# Mutating a nanobody against a blue copper domain protein

The target is a blue (type 1) copper domain-containing protein from Egicoccus halophilus.

Target sequence: MLVVLGILAAGTAGCSGTGATDAHVMMSGELRFEPTTMEIPAGGTVTWRNDGQRPHTVTAIDRERDATGAFDSGEIIGTGTFSHTFDTPGTYVYHCEFHGRSEMVGIIEVTP

Starting nanobody, numbered sequentially: EVQLQASGGGLVQPGGSLRLSCAASGIILIANETSWYRQAPGKQREVVATIDVFGDTDYQDSVEGRFTISRDMAKNTVYLQMNSLKPEDTAVYFCNAKRFFDRDIEYWGQGTQVTVSS

Predicted starting complex, target first:
């Protein structure tokens, strides 16, 4: 039975197939989150990586562009990273505190 | 250079439907506030529908329940689904984007004609 082999061979060892829940965003010296938008299922983790050219933050914001506290990396320098696991479905808008005026903004859509 | 492109207009009978599309280059459209405006001959341009960065929508009273603004994140595109069209919906429709961090900075697309007549 191929289904049984798939489960046994790729069961917990096949947890590498959870790459869809380990999404990645690059923070570039061009003042962008790449990709700018993404969709992940609830329980998914996003990892932001700085490209080393400029310091950045990953700061959740509201419509007034005030930090909400939902997540905030603080300053990321060099090739540093920040990860956050999104458990609650919703639309999360975030920006870089240093470069928000340059439209360094991103969106994570977390699906149920 | 920011360019917005509105498309999907046409001639349609009363009660018919059309879907307009606004695509952009040089700006991440869905990371900014996007609106549809319309202008009938001899009238002032008026806002029809708006979708903000958080996905919240707002509609002019005369179109609420008939028009739906939506977005496609993968295509960086905003749509206006227009159902139950009436002759008074006849106008040139324009898409507009306002920068999230400075709403005084805005961009306009070329218009697309919608004509509703029997």

All structures and binding effects here are computed predictions, not experimental measurements.

## I30Q+R99D

Q: How does the starting design respond to I30Q in CDR1 and R99D in CDR3?

A: It is predicted to bind far worse and remains the incumbent in its unmutated form. Originally, I30 rests against target T37 and R99 forms a salt bridge with target E103; the variant has no reliable placement. Aspartate may repel E103, but neither mutation is tested alone.

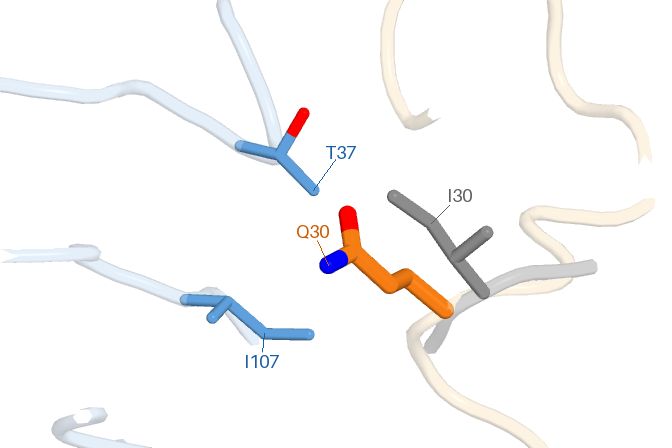
I30Q near target T37 and I107, with the variant overlaid on the earlier pose (old side chain gray, new orange, target blue). Only one of the repeated predictions is pictured each time, with dashes for its possible hydrogen bonds; a bond that most other predictions lack is treated as absent in the text.

## F100V+F101E

Q: What happens when F100V+F101E removes two aromatic rings from CDR3?

A: The pair is predicted to be harmless, but the incumbent stays. V100 loses packing against target I61 and R65 while gaining a backbone hydrogen bond to R65. E101 trades packing on target R65, R101 and E103 for G100 and a hydrogen bond to H95. New polar contacts may offset the lost packing.

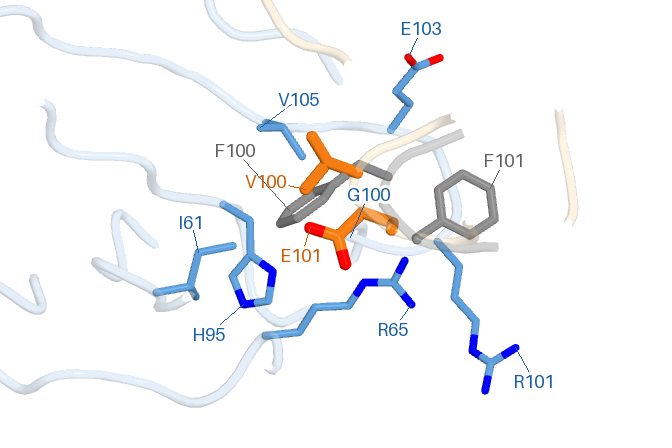
F100V+F101E among target I61, R65, H95, G100 and V105.

## I30H+F54L

Q: How does I30H in CDR1 fare with F54L in CDR2?

A: The modelled interaction gets much weaker. The incumbent's I30 meets target T37, and its F54 lies against target D62, R63 and V93. The variant cannot be placed with confidence, and either mutation could be responsible.

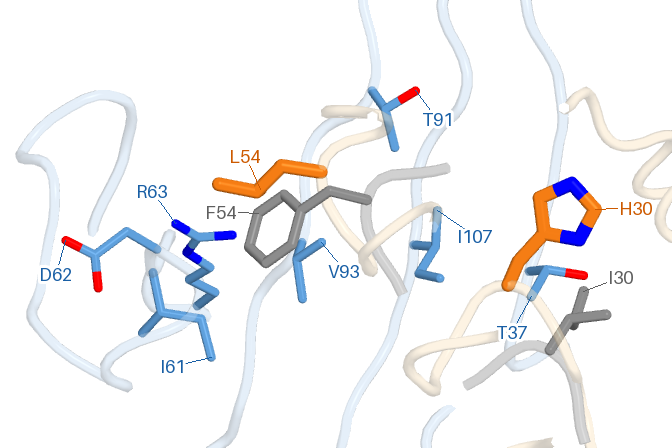
I30H+F54L beside target T37, D62, R63 and V93.

## V53P

Q: What does V53P do in CDR2?

A: It is predicted to be helpful and becomes the incumbent. Valine packs against target V93 and I107, which proline only grazes. Elsewhere, binder N32 gains a hydrogen bond to target E103, and binder F100 reaches target R63. Proline restricts the backbone, so the benefit may come from loop shape.

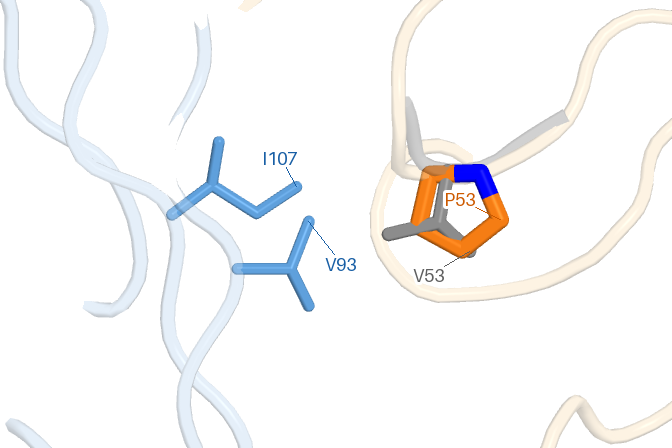
V53P beside target V93 and I107.

## F100V

Q: What is the effect of F100V alone in CDR3?

A: This variant comes out behind in the prediction. Phenylalanine covers target I61, R63 and R65, whereas valine just brushes R65. The earlier tolerance of valine may have depended on F101E or on the loop arrangement before V53P.

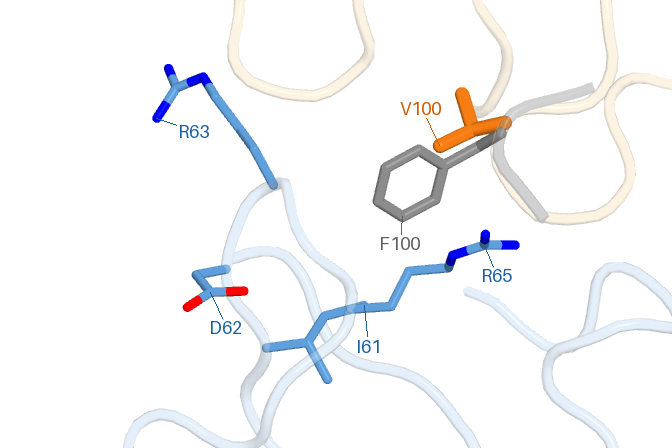
F100V near target I61, D62, R63 and R65.

## D52E+P53Y

Q: How does CDR2 take the larger side chains of D52E+P53Y?

A: They are predicted to destabilize the complex severely, leaving no dependable pose. In the incumbent, D52 pairs with target R63, and P53 skims target T91, V93 and I107. Glutamate may misplace the charge, or tyrosine may crowd the surface and remove proline's constraint.

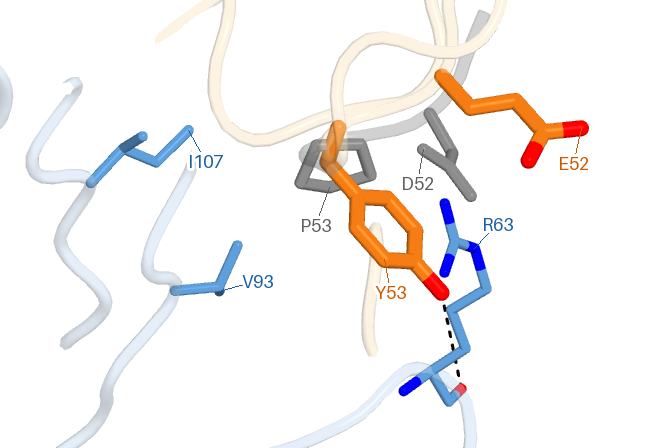
D52E+P53Y beside target R63, V93 and I107.

## F54L

Q: What does F54L do by itself in CDR2?

A: It is predicted to be very harmful. F54 spans target I61, D62, R63 and V93, and with leucine no convincing pose emerges. Both residues are hydrophobic, so the broad, flat ring probably matters; such rings can lie along arginine side chains.

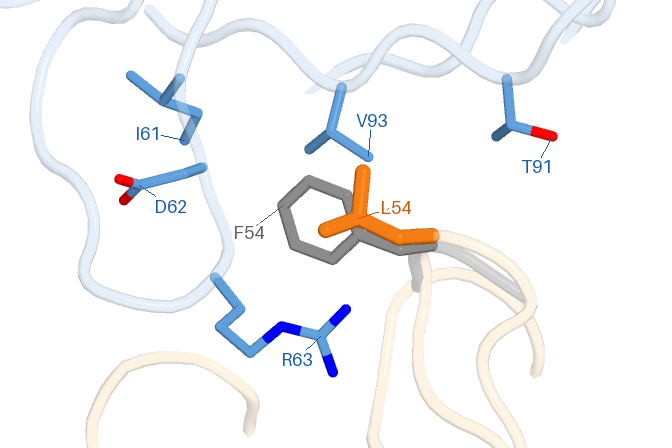
F54L among target I61, D62, R63 and V93.

## D52E+F54L

Q: How do the CDR2 mutations D52E+F54L work together?

A: The variant is predicted to bind far worse than the incumbent. Both original residues contact target R63, one by charge and one by packing, and their replacements cannot be located reliably. F54L alone could account for this.

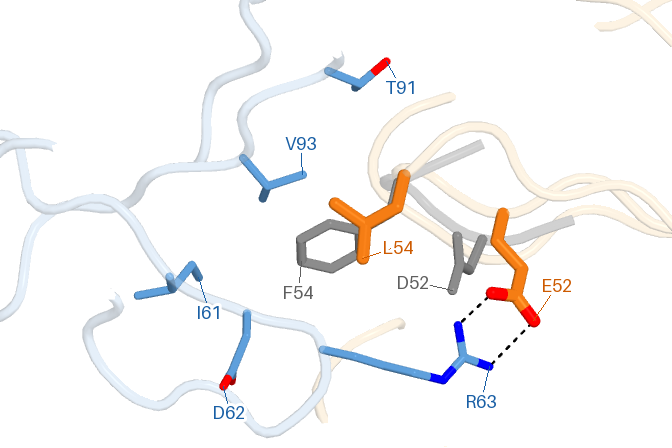
D52E+F54L near target D62, R63 and V93.

## P53W+F54T+R99D

Q: What follows from P53W+F54T in CDR2 with R99D in CDR3?

A: The modelled interaction becomes far weaker, with no trustworthy pose. Tryptophan adds bulk where proline hardly touches, threonine removes the ring beside target V93, and aspartate reverses the charge facing target E103. Their effects cannot be separated.

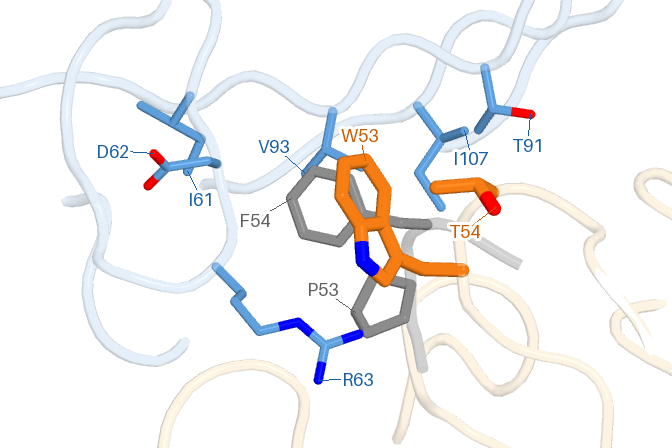
P53W+F54T near target R63, V93 and I107.

## F54L+D102G

Q: Where does F54L land when paired with D102G in CDR3?

A: It comes out far behind in the prediction, and its placement is uncertain. Besides losing the CDR2 ring, the binder gives up the aspartate that pairs with target R101. Since F54L is damaging alone, this says little about glycine.

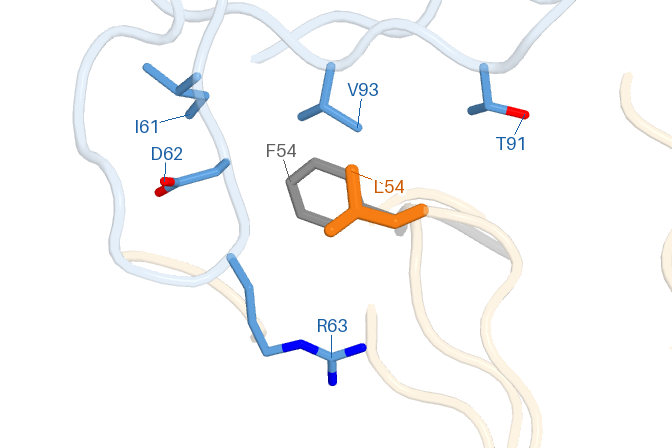
F54L beside target I61, R63 and V93.

## F54L+R99L

Q: What about F54L with R99L in CDR3?

A: The pair is predicted to bind worse than the incumbent. L54 keeps target R63 and V93 but loses I61 and D62, while L99 cannot form the salt bridge to target E103. The contacts do not explain why this costs less than F54L alone.

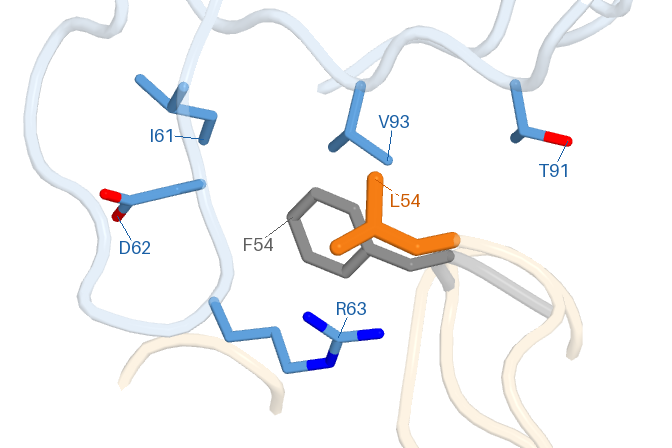
F54L with target I61, D62, R63 and V93.

## F101Y+D102N

Q: How does F101Y+D102N in CDR3 affect the complex?

A: It is predicted to stabilize the complex, and both mutations carry forward. Y101 retains packing against target R65, H95, G100 and V105 and adds a hydrogen bond to H95. N102 loses the salt bridge to target R101, and binder N32 releases target E103. Tyrosine's combination of ring and hydroxyl may outweigh these losses, though its contribution is not isolated.

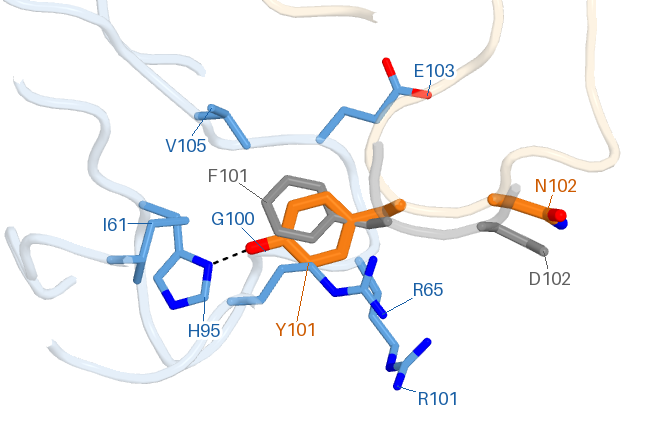
F101Y+D102N among target R65, H95, G100, R101 and V105.

## F54Y+F100Y

Q: What do added hydroxyls do in F54Y+F100Y, in CDR2 and CDR3?

A: They are predicted to be very harmful, and no reliable pose results. Both phenylalanines touch target I61, with F54 also against target V93 and F100 against target R65. Burying a hydroxyl without a partner could be costly at either site.

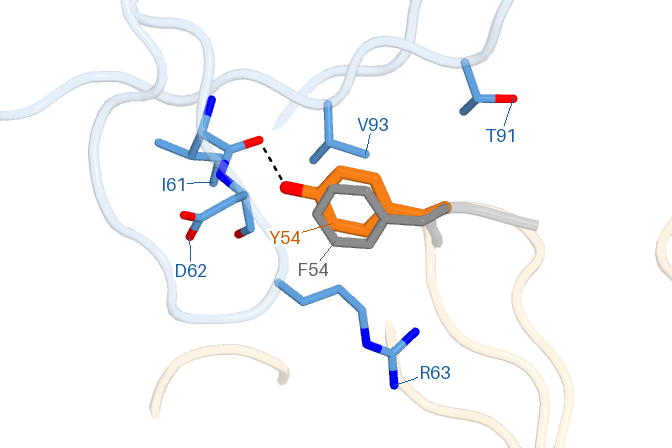
F54Y near target I61, R63 and V93.

## I30L+F54Y+R99K

Q: How does I30L+F54Y+R99K, one conservative mutation per CDR, perform?

A: The modelled interaction gets much weaker. The original residues contact target T37, the I61/V93 patch and E103, respectively; the new contacts are uncertain. F54Y is shared with the previous variant, making it a suspect without proving the case.

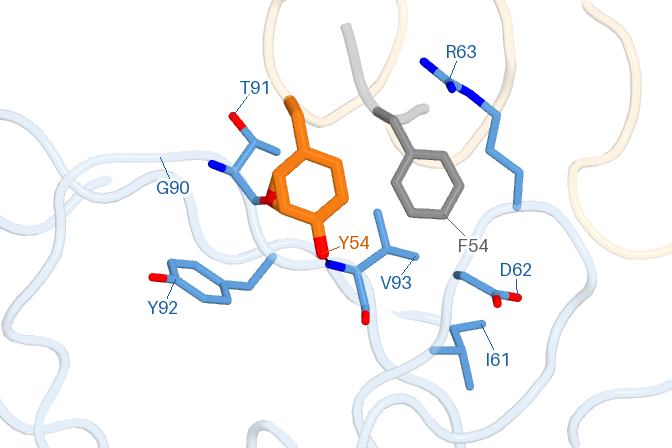
F54Y beside target I61, R63, Y92 and V93.

## F100G

Q: What happens when F100G removes a CDR3 side chain?

A: The variant is predicted to bind far worse. F100 packs against target I61 and R65 and makes a backbone hydrogen bond to R65, whereas glycine scarcely reaches the target. Binder Y101 also loses its bond to target H95, and binder F54 leaves target I61, suggesting that the ring helps position other contacts.

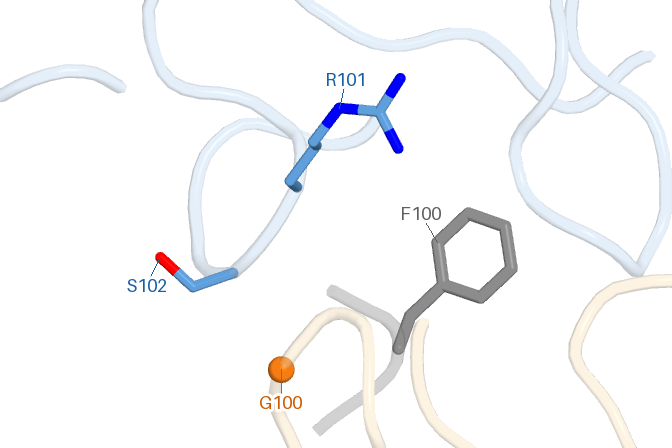
F100G near target R101 and S102, with the old binder overlaid on the new pose.

## A31V+D52S

Q: What results from A31V in CDR1 with D52S in CDR2?

A: The modelled interaction gets stronger, giving a new incumbent. Alanine only brushes the target, while valine settles against its T36, V105, G106 and I107. S52 gives up the salt bridge to target R63, and binder M73 gains contact with target E109. Fuller hydrophobic packing plausibly helps, although serine could also contribute.

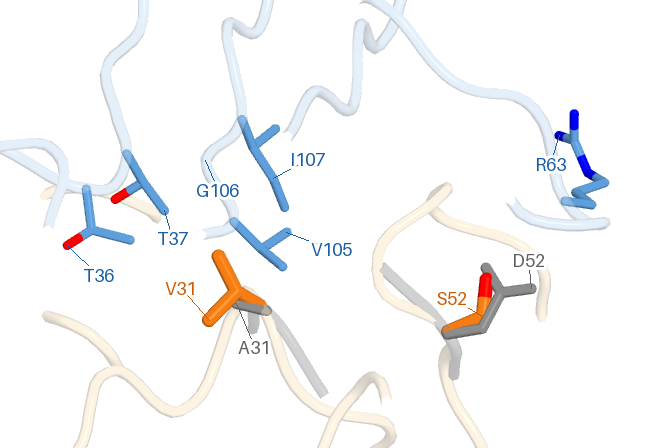
A31V+D52S with target T36, R63, V105, G106 and I107.

## I28Q+I30L+V31I

Q: How does I28Q+I30L+V31I in CDR1 compare with the incumbent?

A: It comes out ahead in the prediction and is kept. Q28 still packs against target T36 and adds a hydrogen bond to it, L30 preserves contact with target T37, and I31 retains target V105 and I107 while losing T36 and G106. Binder M73 gains a backbone hydrogen bond to T37. The new bonds may explain the gain, but no single mutation can be credited.

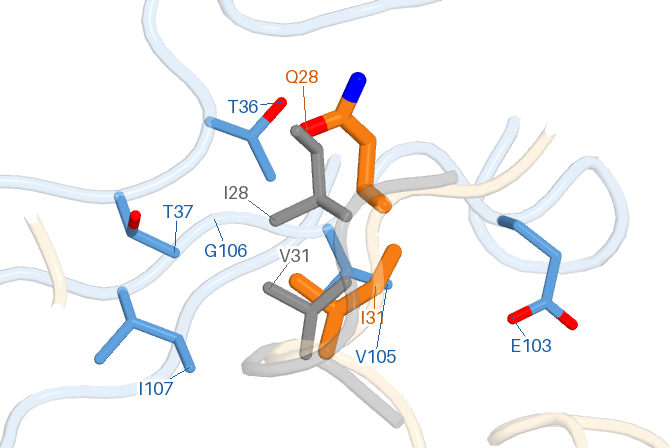
I28Q+V31I near target T36, T37, V105 and I107.

## I28Q+I30L+A31I+D52S+V53P+F101Y+D102N

The best design overall carries these mutations and is predicted to bind far better than the start.

Final sequence: EVQLQASGGGLVQPGGSLRLSCAASGIQLLINETSWYRQAPGKQREVVATISPFGDTDYQDSVEGRFTISRDMAKNTVYLQMNSLKPEDTAVYFCNAKRFYNRDIEYWGQGTQVTVSS

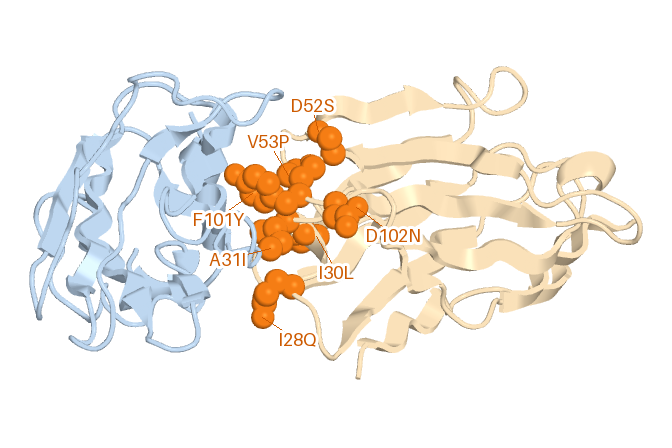
The final complex, with the target pale blue, the binder pale orange and side chains that differ from the start as orange spheres.

The predictions favor a binder with an aromatic core: F54 against target I61, D62, R63 and V93, F100 against target I61 and R65, and Y101 hydrogen bonding to target H95. Beside it, they favor aliphatic residues at binder positions 30 and 31, facing target T37 and V105/I107, with Q28 bonding to target T36 and proline at binder position 53. Framework M73 adds packing along target T37, M38, I107 and E109.

Binder D56, R71 and R99 supply opposite charges to target R63, E109 and E103, respectively, whereas the salt bridges from binder positions 52 and 102 appear dispensable. The predictions argue against shrinking binder F54 or, without compensation, F100. Less certainly, because they appear only in combinations, tyrosine at 54, bulky aromatics at 53 and aspartate at 99 are also best avoided.